Researcher: The binder covers a largely hydrophobic surface on a CRAL-TRIO domain-containing protein from Apocrita, formed by two helical stretches and nearby loops and dotted with basic side chains.

The target sequence is: MKLGHTIEASKKKYPELTDDIINELREWAVKRGITQIPDEILALFAHSCYFNIESAKHCMHIYYKFRANVSEFFNNRDPKADYLQQSLKALQFVALPKPDSQGNCIIFHRLADYRSSKYILNDGIKLLQMSVDASLYYEGCTPGYIFLFDMKGVGLGHLTRLSITSIRKFFEYLQDGLPVRLKAIHVLNAVWFMDKVLALIKPFMKRELIDSLHLYTGDVTEIYKHIPKKCLPSDYGGELECLEKLHEEHCRKLENLRDYFLQEEFLFRNYSPLSTD

The starting minibinder, 93 residues long, is: SRVKELLKAIIRTQKQIDAIGDDEDKEKKQKLKEKRDELKVQFYEALFDPDNYKKFMAKMDPSLDENTKLAIVMELFDKNKIEELYKVLFVNN

Modeller: Its second and fourth helices supply most of the contacts. Every structure and binding verdict here comes from computation, not experiment. Each trial is compared with the incumbent, the best design so far.

Researcher: The binder's Y44, in helix 2, rests against the target's L156, L159 and T160. What does Y44->T do?

Modeller: Predicted affinity falls sharply, and the start remains the incumbent. The variant cannot be placed reliably on the target. Threonine is probably too short and polar to cover those leucines.

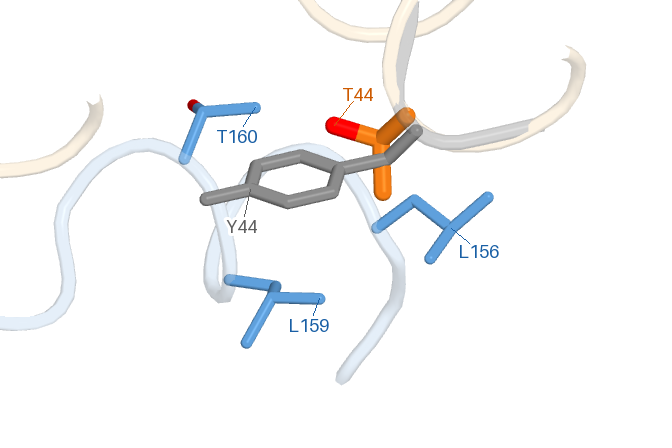
Y44->T overlaid on the earlier design's pose, with the old side chain gray, the new one orange, and target residues L156, L159 and T160 blue. Throughout, dashed lines are the polar contacts of just the one model drawn; the text goes by what most predictions agree on, which may be fewer bonds.

Researcher: One turn away, the binder's K40 touches the target's T160. How does K40->M fare?

Modeller: It is predicted to bind worse, so lysine stays. Methionine still meets T160, leaving the loss unexplained by contacts.

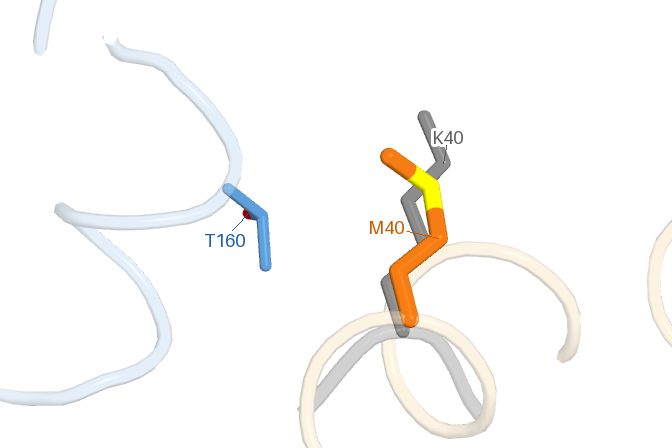
K40->M beside the target's T160.

Researcher: In binder helix 4, D78 lies against the target's loop residue S163. What about D78->R?

Modeller: Computed binding goes up, making this the incumbent. Arginine keeps the S163 contact. Elsewhere, the binder's F48 gains the target's L156 and F193, while the binder's D37 loses its salt bridge to the target's R161. A longer side chain without negative charge may let the binder settle more favorably.

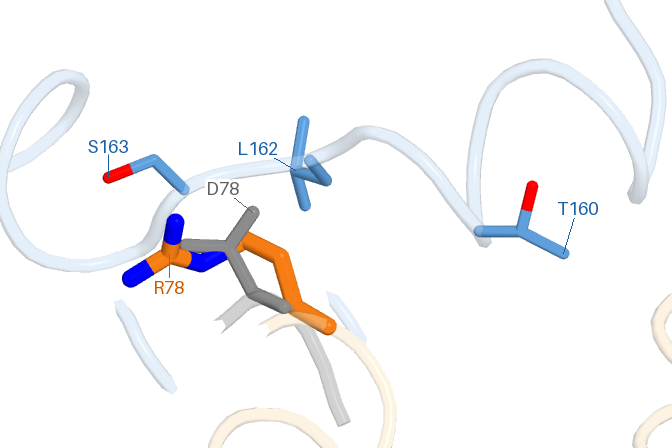
D78->R with target residues T160, L162 and S163.

Researcher: Back at the binder's Y44, which contacts the target's L156, L159 and T160, what does Y44->L give?

Modeller: A better predicted binder, which is carried forward. Leucine touches L156 and T160, though not L159. The binder's E75 now meets the target's I164 and hydrogen-bonds to its backbone, while the binder's E45 leaves L156. Leucine plausibly offers the hydrophobic reach threonine lacks, yet fits more easily than tyrosine.

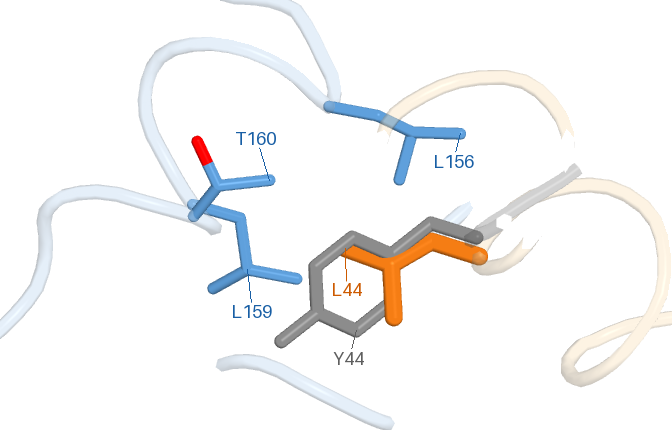
Y44->L with target residues L156, L159 and T160.

Researcher: The binder's N67, in helix 4, sits against the target's A199. What happens with N67->M?

Modeller: The variant is inferior by the score and is set aside. Methionine keeps A199 and also reaches the target's K202 and P203. The contacts do not explain the decline, but they show that touching more need not help.

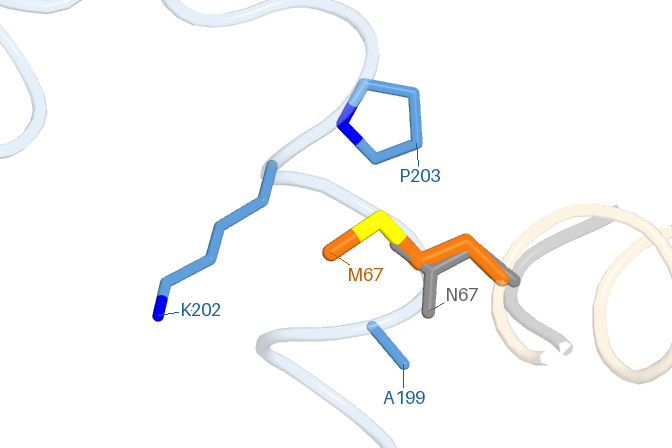
N67->M with target residues A199, K202 and P203.

Researcher: On the same binder helix, F77 leans on the target's T160. How does F77->L compare?

Modeller: Predicted affinity rises, and the mutation joins the incumbent. Leucine only grazes T160, but the binder's D37 regains its salt bridge to the target's R161, and its E45 returns to the target's L156. Removing the bulky ring may let helix 2 sit more snugly.

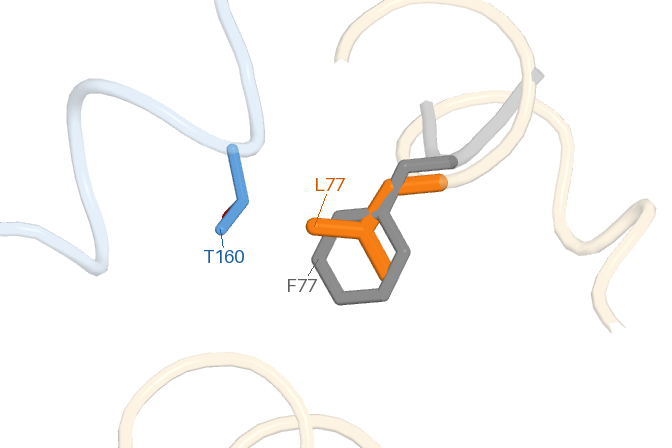
F77->L beside the target's T160.

Researcher: The binder's E45, in helix 2, now touches the target's L156. What comes of E45->Y?

Modeller: Computed binding is about level, so glutamate stays. Tyrosine keeps L156 and adds the target's W192, an aromatic contact that apparently brings little net benefit.

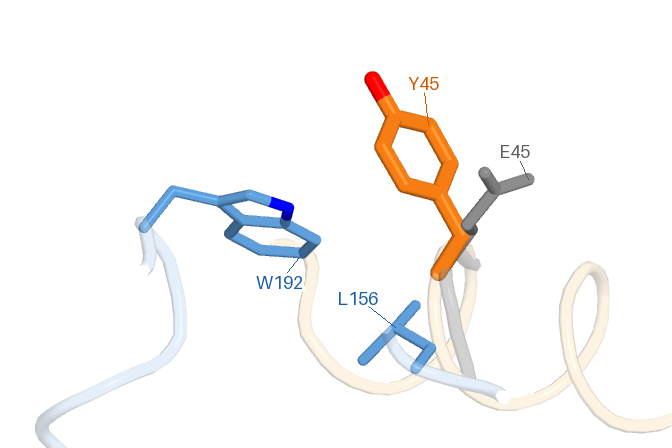
E45->Y with target residues L156 and W192.

Researcher: The incumbent's R78 lies along the target's R161 and S163. And R78->Y?

Modeller: The two are roughly tied by the score, and arginine is kept. Tyrosine holds both contacts and adds the target's L162, while the binder's L44 reaches the target's L159. Positive charge therefore seems unnecessary here. Arginine's advantage over aspartate more likely reflects size or removal of the acid.

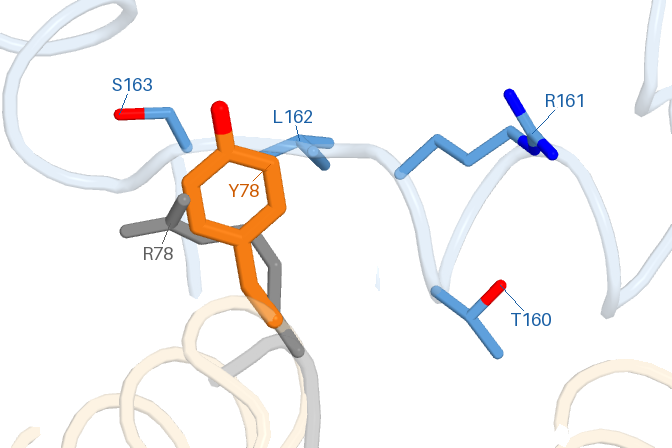
R78->Y with target residues T160, R161, L162 and S163.

Researcher: The binder's L77 only brushes the target's T160. What does L77->N do?

Modeller: Predicted affinity hardly moves, and leucine remains. Asparagine also just skims T160. The binder's N67 picks up the target's P203, and its L44 loses the target's L156. Since polar and hydrophobic replacements do equally well, shedding phenylalanine's bulk probably matters most.

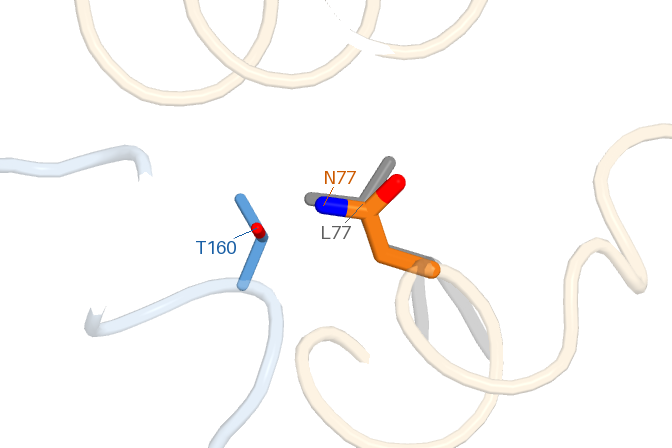
L77->N beside the target's T160.

Researcher: What about N67->L, where the binder's asparagine contacts the target's A199?

Modeller: It is predicted to bind about as well, and the incumbent stands. Leucine simply keeps the A199 contact. Taken with methionine, this suggests that added hydrophobicity earns nothing here.

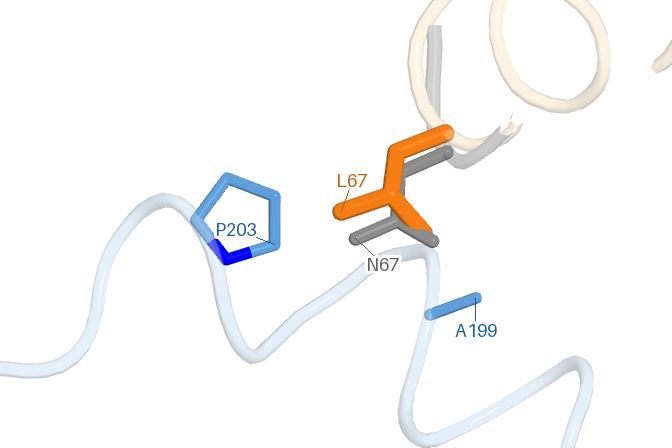
N67->L with target residues A199 and P203.

Researcher: The binder's F48, in helix 2, nestles among the target's L156, L159, W192, F193 and K196. How does F48->E fare?

Modeller: Computed binding goes down steeply, so phenylalanine stays. No dependable bound arrangement emerges. The likely cause is trading a ring for a charge among leucines and aromatics, a cost the nearby lysine apparently cannot offset.

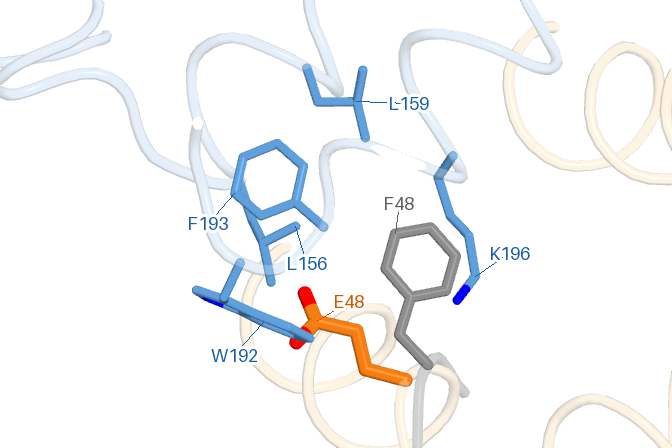
F48->E overlaid on the earlier design's pose, with target residues L156, L159, W192, F193 and K196.

Researcher: In binder helix 4, M74 spans the target's L159 and L200. What follows from M74->V?

Modeller: Predicted affinity is essentially unchanged, and methionine is retained. Valine touches only L200. The binder's L44 takes up L159, its N67 meets the target's P203, and its R78 hydrogen-bonds to the backbone of the target's L162, while its D37 loses the salt bridge. These shifts may balance out.

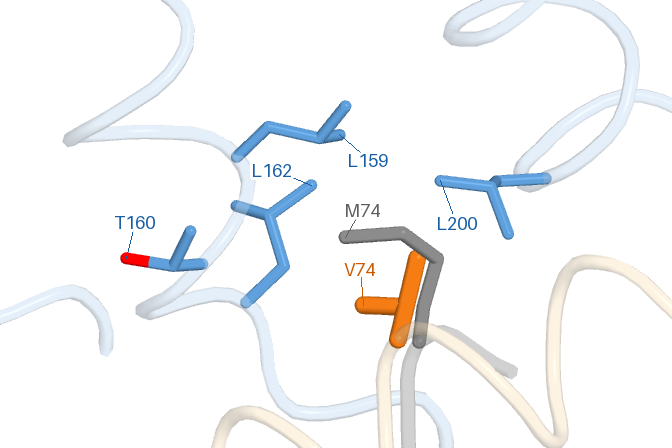
M74->V with target residues L159, T160, L162 and L200.

Researcher: The binder's Y53, in helix 3, rests on the target's K196. What does Y53->Q change?

Modeller: Computed binding holds about steady, so tyrosine stays. Glutamine keeps the contact and adds a hydrogen bond to K196, while the binder's F48 loses the target's F193. The new bond may gain little because water competes for the same groups.

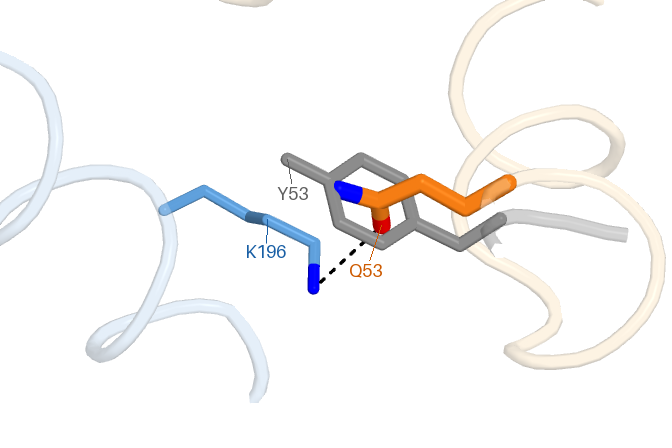
Y53->Q beside the target's K196.

Researcher: And F48->D, replacing the binder ring that contacts the target's L156, L159, W192, F193 and K196?

Modeller: That is a far poorer predicted binder, and it is dropped. Its position on the target is too uncertain to describe contacts. Like glutamate, aspartate presumably leaves the hydrophobic patch unfilled and is costly to bury.

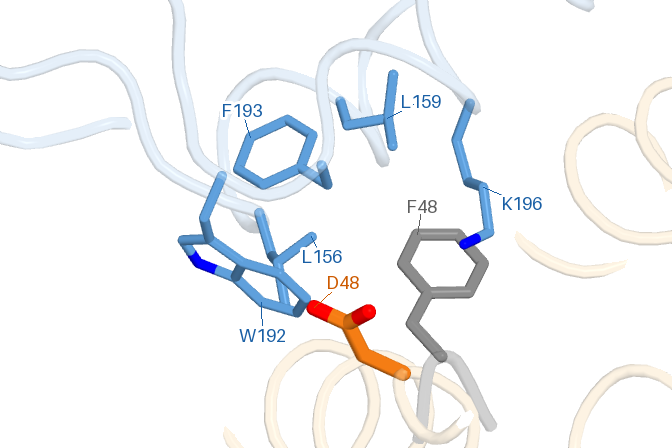
F48->D overlaid on the earlier design's pose, with target residues L156, L159, W192, F193 and K196.

Researcher: Which design ranks highest overall?

Modeller: The one carrying Y44->L, F77->L and D78->R. It is predicted to bind far better than the start, with a confidently modelled interface.

Its sequence is: SRVKELLKAIIRTQKQIDAIGDDEDKEKKQKLKEKRDELKVQFLEALFDPDNYKKFMAKMDPSLDENTKLAIVMELLRKNKIEELYKVLFVNN

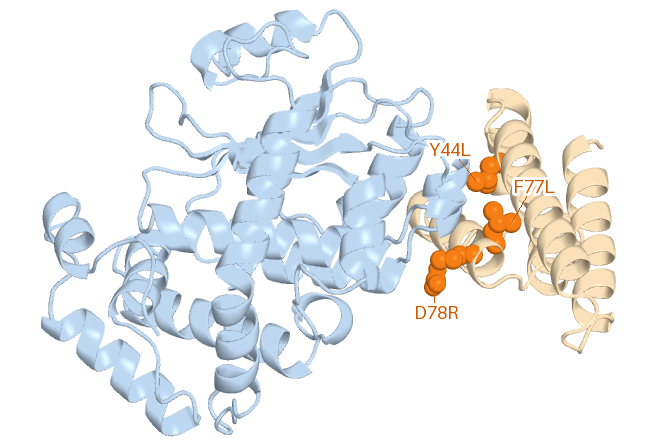
The whole final complex, with the target pale blue, the binder pale orange, and side chains differing from the start as orange spheres.

Researcher: What does this target want from a binder?

Modeller: The predictions favor a hydrophobic center on binder helix 2: phenylalanine at 48 against the target's leucines and aromatics, and leucine at 44 against its L156 and T160. On helix 4, they favor something smaller than phenylalanine at 77, and arginine or tyrosine over aspartate at 78. The binder's V41, L70 and A71 add packing, and its D37 and E75 add polar links, though no trial changes them. Binder positions 45, 53 and 74 tolerate the substitutions tried.

Above all, the predictions argue against acids at 48 and small, polar threonine at 44, and less strongly against methionine at 40 or 67.